Designing a minibinder against an MPN domain-containing protein

An arginine on a loop near the end of the target's chain marks this site, beside an exposed strand edge and a helix with a hydrophobic face. The target is an MPN domain-containing protein, and the binder has 65 residues. All structures and binding outcomes here come from calculation, not experiment.

Target: MCPFGIRLPILEPRVVIHEEFVKKLKTKKILIDVDVLAEIFKYFLSKSRMEAACLLRGTMAGEYLVIKDIHKCENSQGSRMHIEVEPIEFCKADKGDGYHVIGWVHSHPNMGVFMSGTDIETQLKSYQSFFPDAIAMVMDPFSKNGLEYAFFRVINEKAKKIDFDYLVRRNEGL

Starting binder: MSEDSFNLFEFLANVFRKMAGEDDDDLEYTLISQELFDEMAEALRKSDNPEEIKQAIKEFREKLR

Co-folded model of the target and the binder:
């Protein structure tokens, strides 16, 4: 079984952020590539009303956790109310490209954005135990008021929302 | 390509990419605040009118200065 959050030599991230933006960001915030959000949403829509998950891949840039890619957990089947990410997904998330598993996202189809007791336990035992800064994302692609999502960490056994901002690639790829 | 699977994030990424197409050649990314992103997304959700969308894009371009 591949270890979650493999500690390989960290390649310098190719995130170049204006210095004035850096001064405005006071805490360990999440930065997420909007193209990654698009991929997550598309994947969760393809799973209809069944819960689905992706592993979040990225790196640290200073004190920011930067989400740059995903691994779609297609070997992990969900139900209407639950999904469990299979260990093989962590092995498959290793692409040899310098990014690491830094968290996960799962869908709550028309259930709202929150972390259940089971989600909190999973975040602690399977993510934060190996990488303390790991992030949990929850998305409800079918909310009646439109798409909802949020980022969480578990602190003192409670889910705490983590602030985030967006990155838009200046070019459509490398 | 499927018109049945409209993806707001793909659309917004393209909008912001076009806005940032001016002369900041050294940047790999543009940082967009949650507040600005949410404002643009809400404006687009309320309208199917191409002219209202073009106007919204013009207004948000001015906010990216």
């Amino acid at each position: 079984m591949c270890p979650f959050g493999i500690r390989l030599p960290i390649l310098e991230p190719r995130v170049v952020i204006h210095e004035e933006f850096v001064k405005k960001l006071k805490t360990k915030k999440i930065l997420i590539d909007v193209d990654v959000l698009a991929e997550i949403f598309k994947y969760f829509l393809s799973k209809s009303r069944m819960e689905a998950a992706c592993l979040l891949r990225g790196t640290m840039a200073g004190e920011y956790l930067v989400i740059k890619d995903i691994h779609k957990c297609e070997n992990s089947q969900g139900s209407r109310m639950h999904i469990e990410v299979e260990p093989i997904e962590f092995c498959k998330a290793d692409k040899g490209d310098g990014y690491h598993v830094i968290g996960w996202v799962h869908s709550h189809p028309n259930m709202g954005v929150f972390m259940s007791g089971t989600d909190i336990e999973t975040q602690l035992k399977s993510y934060q135990s190996f990488f303390p800064d790991a992030i949990a994302m929850v998305m409800d692609p079918f909310s009646k008021n439109g798409l909802e999502y949020a980022f969480f960490r578990v602190i003192n056994e409670k889910a705490k929302k983590i602030d985030f901002d967006y990155l838009v690639r200046r070019n459509e790829g490398l | 390509m499927s018109e049945d699977s409209f993806n707001l994030f793909e659309f917004l990424a393209n909008v912001f990419r076009k806005m940032a197409g001016e002369d900041d050649d050294d940047l790999e990314y543009t940082l967009i605040s949650q507040e600005l992103f949410d404002e643009m997304a809400e404006a687009l959700r309320k309208s199917d009118n191409p002219e209202e969308i073009k106007q919204a894009i013009k207004e948000f371009r001015e906010k990216l200065r």

That arginine is target R170. The binder's first helix lies against target V34, L37, A38 and F41, and its strand pairs with target Y166 and V168. Each round alters the template, the best design so far, and is judged against it. Residues are the binder's unless marked as the target's.

Round 1. In L31W/S33L/R45L, the original strand residue L31 rests on target F21 and D165, S33 grazes target D165 and Y166, and R45 grazes target N145. Is this a gain or a loss for binding? Prediction: seemingly a large loss. No reliable binding arrangement emerges. Tryptophan may be too bulky here, though the other replacements could contribute.

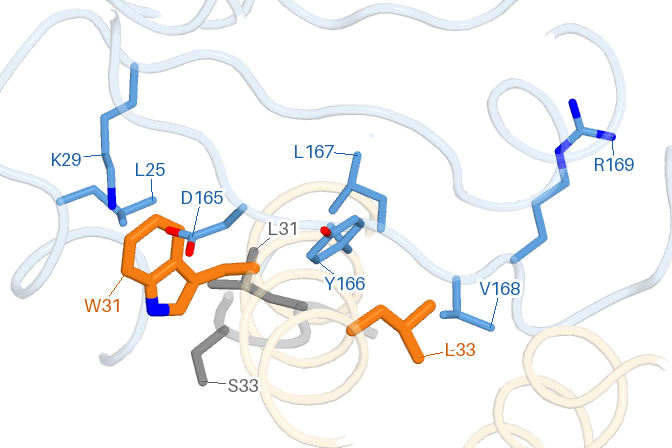
L31W/S33L laid onto the earlier design's pose near target D165, Y166 and L167, with old side chains gray, new ones orange and target residues blue. The close-ups each come from a single predicted structure, whose polar contacts are dashed; some don't hold up in repeat predictions, and the text doesn't count them.

Round 2. F9Y/D24Q replaces a ring lying against target L37, A38, F41, L147 and Y149, and a loop residue whose backbone hydrogen-bonds to target R170. Is it worth pursuing? Prediction: not for binding, which is about unchanged. Y9 keeps these neighbors except target L147. Q24 lets go of target R170 while D25 gains a salt bridge to it, perhaps compensating.

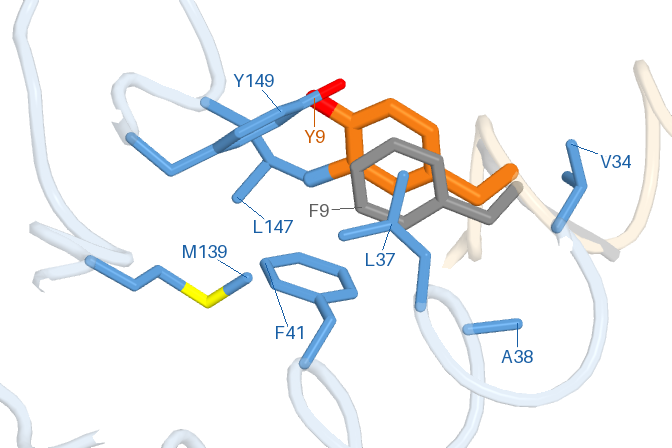
F9Y among target L37, A38, F41 and Y149.

Round 3. F6L/Q34K changes a ring that only brushes target F41, and a second-helix residue that rests on target F164 and Y166 and hydrogen-bonds through its backbone to target D165. Should affinity rise or fall? Prediction: it should rise, and this becomes the template. The binder shifts, L6 nestles against target F41, K42 and L45, and S2 reaches target P141 and F142. K34 keeps the old contacts. Leucine may fit better, or lysine may suit the nearby acid.

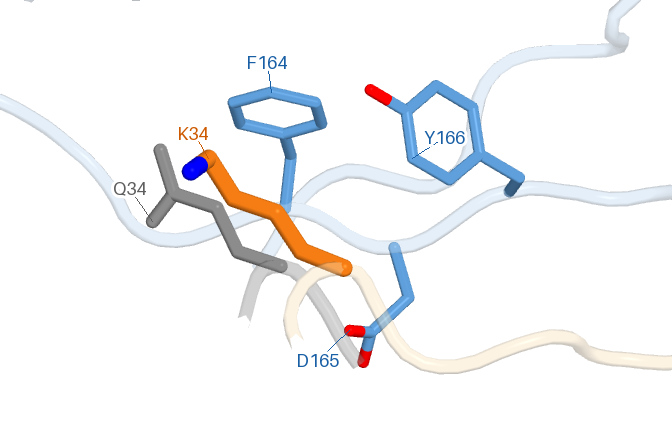
Q34K beside target F164, D165 and Y166.

Round 4. E28N/Y29L/T30V spans the strand's start. E28 and T30 pair backbones with target R170 and V168, while Y29 hydrogen-bonds to target K68 and R169 and leans on target L167. Gain or loss? Prediction: seemingly a loss. The complex cannot be modelled with confidence. Losing tyrosine's ring and hydroxyl is one plausible cause.

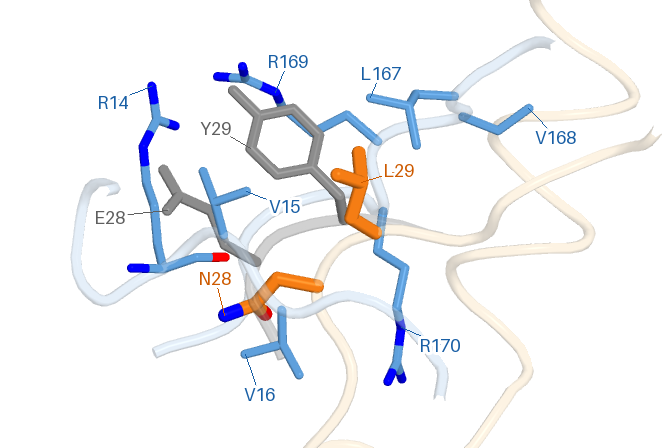
Y29L and E28N near target L167, R169 and R170.

Round 5. T30E/K34H alters the strand partner of target V168 and the lysine on target F164 and Y166. Is it worth pursuing? Prediction: no, it binds worse. The binder finds no dependable placement. Glutamate favors strands less than threonine does, but histidine may share the blame.

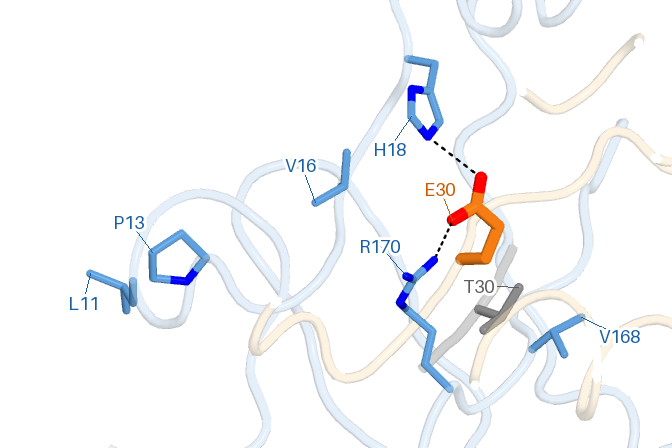
T30E near target V16, H18 and V168.

Round 6. F16V/E28K shrinks a first-helix contact with target V168 and reverses the charge of the residue paired with target R170. Is it affinity-enhancing or affinity-reducing? Prediction: expected to be reducing. Both contacts persist, but D23 leaves target R170 and Y29 loses its hydrogen bond to target R169. Valine's poor fit to helices, or lysine near target arginines, may be responsible.

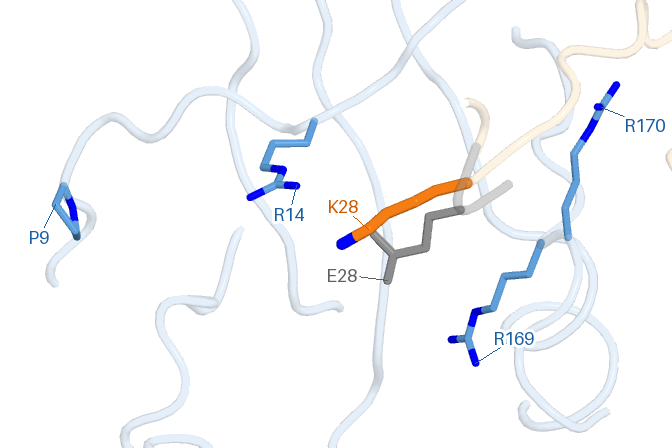
E28K near target R14, R169 and R170.

Round 7. Before A13I/R17Q/E28P, A13 touches target V34, R17 forms a salt bridge with target D35, and E28 pairs with target R170. Does binding gain or lose? Prediction: it seemingly gains, giving a new template. I13 stays on target V34, Q17 hydrogen-bonds to target D35, and P28 keeps the backbone pairing. Isoleucine offers more hydrophobic surface and proline may stiffen the approach to the strand, but their effects cannot be separated.

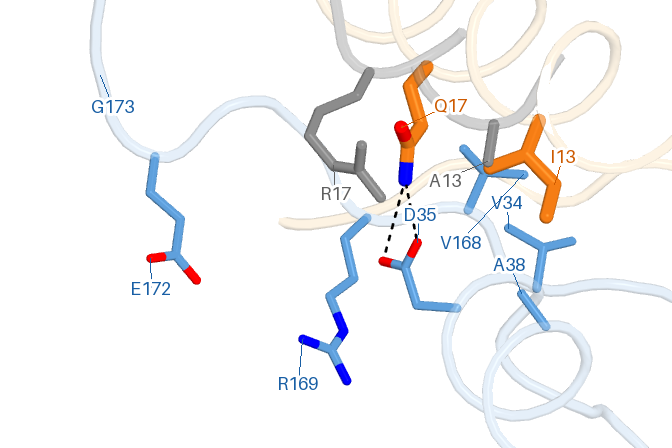
R17Q and A13I near target V34, D35 and V168.

Round 8. I13R/L31R puts charges where I13 touches target V34 and L31 touches target F21, L31 and L167. Is it worth pursuing? Prediction: no, it binds far worse. No credible complex appears, probably because arginine is costly to bury against hydrophobic surfaces.

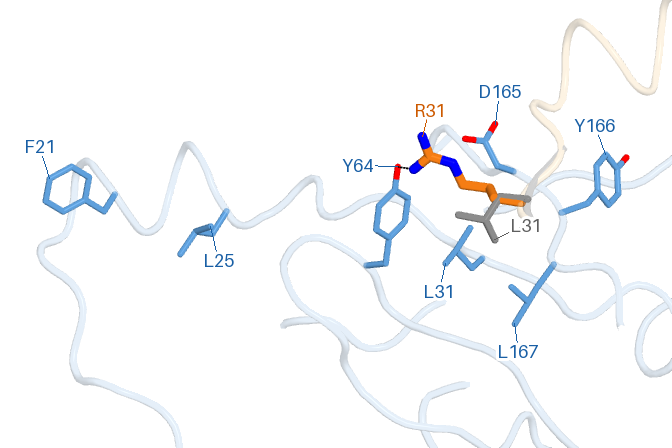
L31R near target F21, L31 and L167.

Round 9. S5D/P28Q/L31F replaces a serine on target F41 and G146, the proline paired with target R170, and that same leucine. Should affinity rise or fall? Prediction: it should fall sharply. D5 keeps only target F41, and Q28 stays paired. F31 adds target I17, L25 and T27, while F16 leaves target V168. More contacts need not mean a better fit: the ring may crowd the strand, or the proline may be missed.

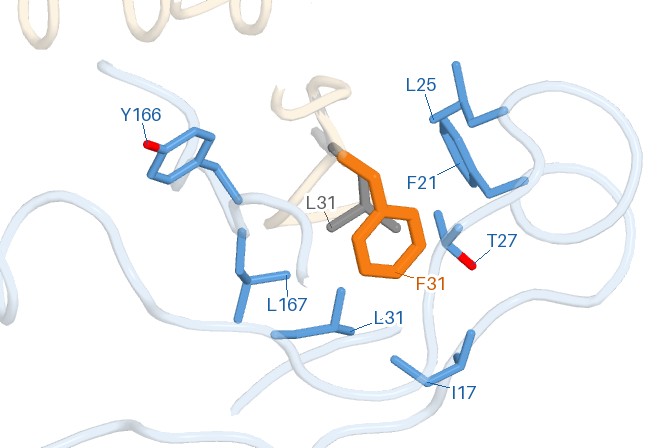
L31F among target I17, F21, L25 and L167.

Round 10. L31R/R65Y changes the leucine on target F21, L31 and L167, plus the terminal residue that skims target K24. Gain or loss? Prediction: seemingly a large loss. Again the binder has no trustworthy position. Arginine at 31, shared with round 8, is the likelier culprit.

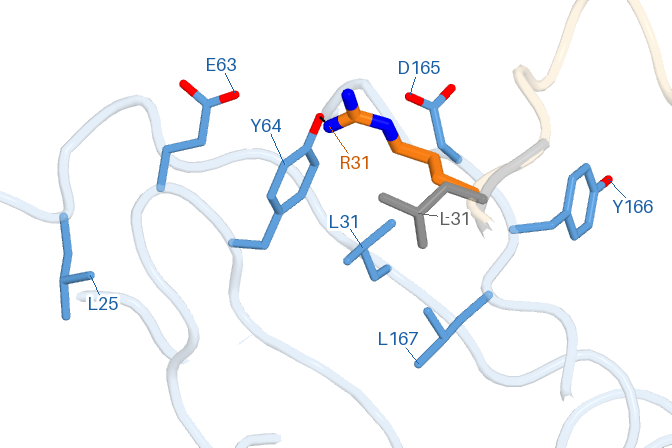
L31R near target L25, L31 and L167.

Round 11. S33P alters the residue just after the strand, in light contact with target D165 and Y166. Is it worth pursuing? Prediction: no, it binds worse. P33 only grazes target D165, A20 loses its hydrogen bond to target R170, and Y29 trades target V16 for target K68 and R169. Proline may constrain this junction unfavorably.

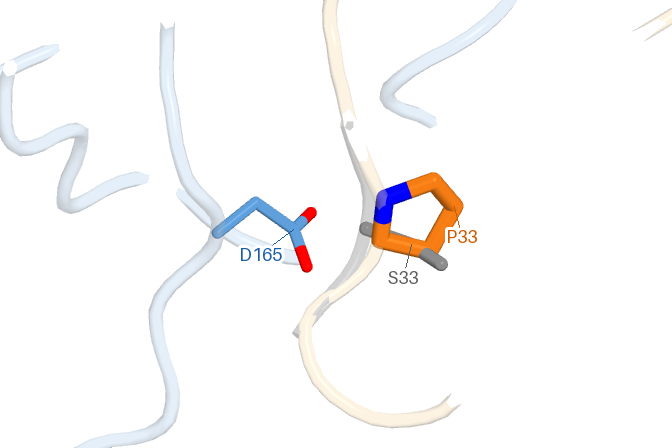
S33P beside target D165.

Round 12. G21Q/P28A replaces a glycine that brushes target N171 and the proline paired with target R170. Is it enhancing or reducing? Prediction: expected to be strongly reducing. Q21 hydrogen-bonds to target N171 and A28 stays paired, but Y29 leaves target V16 and I17. Backbone shape may matter more than the new bond, as glycine can cap a helix and proline restrains a loop.

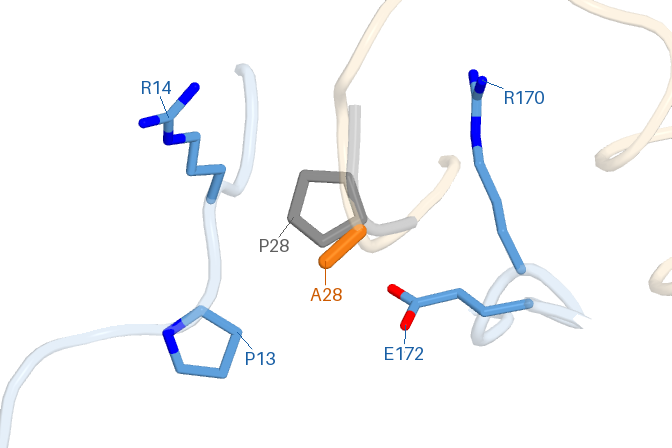
P28A near target R14 and R170.

Round 13. F16L/A56V changes the ring on target V168 and a third-helix residue with no lasting target contact. Gain or loss? Prediction: seemingly a gain, so this becomes the template. L16 only skims target V168, V56 stays off the interface, and F9 regains contact with target F41. The contacts explain little; the binder's own packing may improve.

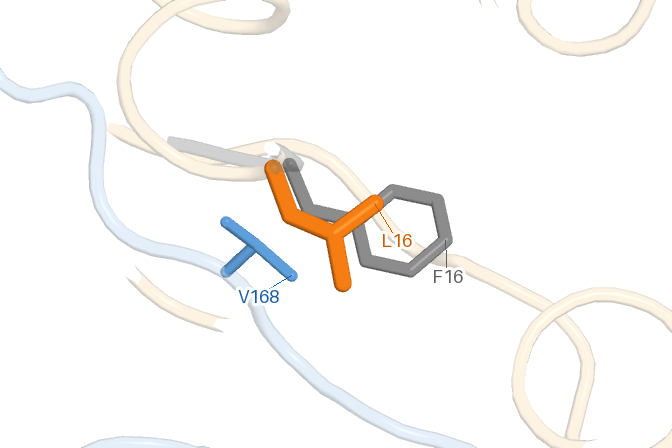
F16L beside target V168.

Round 14. L6M/Y29F replaces the leucine on target F41, K42 and L45, and the tyrosine now hydrogen-bonded to the backbone of target V16 and H18. Is it worth pursuing? Prediction: no, it binds worse. M6 adds target A38, but F29 retains only target L167. The missing hydroxyl is the likelier cause.

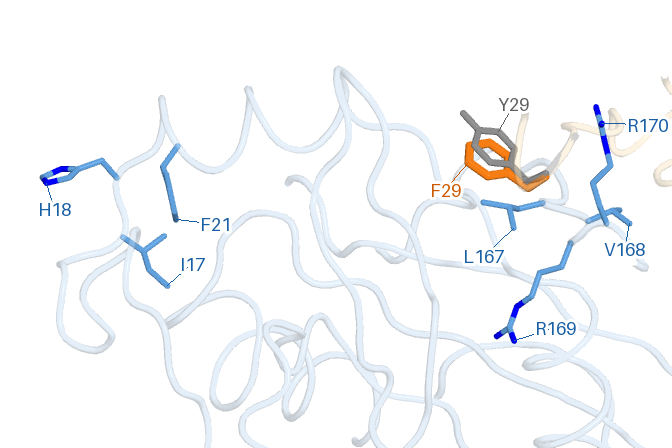
Y29F near target H18, F21 and L167.

Round 15. K18N/L27R changes a lysine grazing target L174 and a loop leucine that touches target H18 and F21 and hydrogen-bonds through its backbone to target R170. Should affinity rise or fall? Prediction: it should rise, and the template is updated. N18 and the backbone of Q17 both hydrogen-bond to target N171. R27 keeps the backbone bond but sits near target R170's like charge, a cost the new bonds may outweigh.

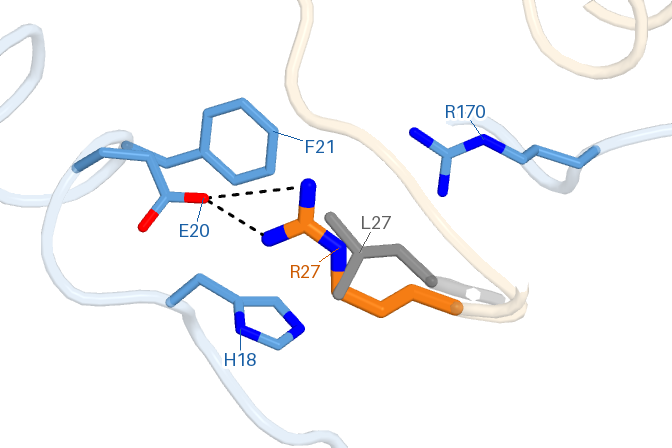
L27R near target H18, E20 and R170.

Round 16. S2G/A20V replaces the serine on target F142 and an alanine that touches and hydrogen-bonds to target R170. Gain or loss? Prediction: seemingly a loss. G2 makes only glancing contacts. V20 adds target V168 but loses the hydrogen bond, and the salt bridges from D23 and D25 to target R170 vanish. Valine may crowd that arginine, and glycine may loosen the helix.

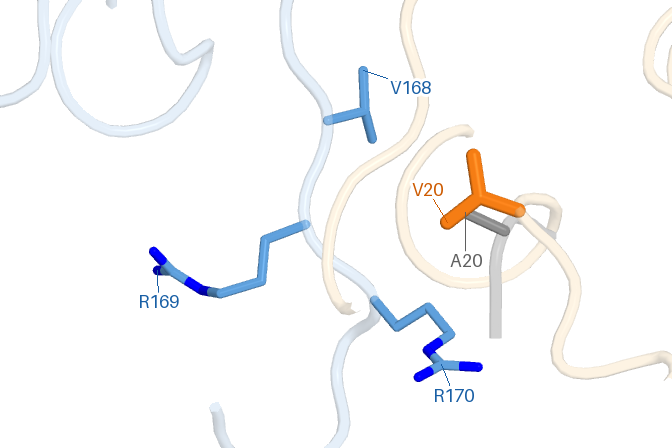
A20V beside target V168, R169 and R170.

Round 17. F9L trims the ring lying against target L37, A38, F41 and L147. Is it worth pursuing? Prediction: yes, it binds better and becomes the template. L9 keeps the same neighbors, so the contacts do not explain the gain. Leucine may simply fit this hollow with less strain.

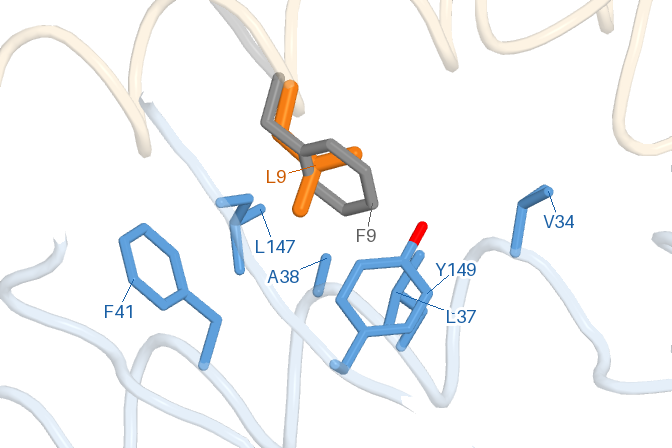
F9L among target L37, A38, F41 and L147.

The best design combines the replacements from rounds 3, 7, 13, 15 and 17. Its interface is modelled confidently, and it is predicted to bind far better than the starting binder.

Final binder: MSEDSLNLLEFLINVLQNMAGEDDDDRPYTLISKELFDEMAEALRKSDNPEEIKQVIKEFREKLR

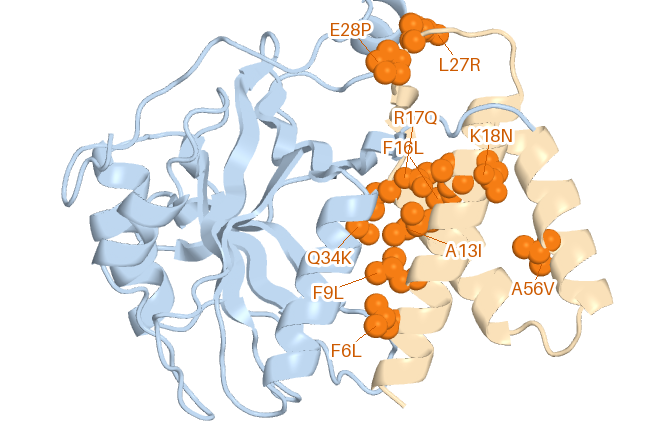
The final complex, with the target pale blue, the binder pale orange and side chains that differ from the start as orange spheres.

For this target, the predictions favor aliphatic side chains on the first helix: leucines at 6 and 9 around target F41, and isoleucine at 13 on target V34. They favor neutral amides at 17 and 18 for target D35 and N171, and a small residue at 20 with acids at 23 and 25 around target R170. Along the strand they favor proline at 28, tyrosine at 29, backbone pairing from T30 and I32, and leucine at 31, followed by lysine at 34 over target F164 and Y166. Most of these preferences are inferred from grouped replacements. The predictions argue against aromatic or charged residues at 31, proline at 33, and giving up P28 or the hydroxyl of Y29.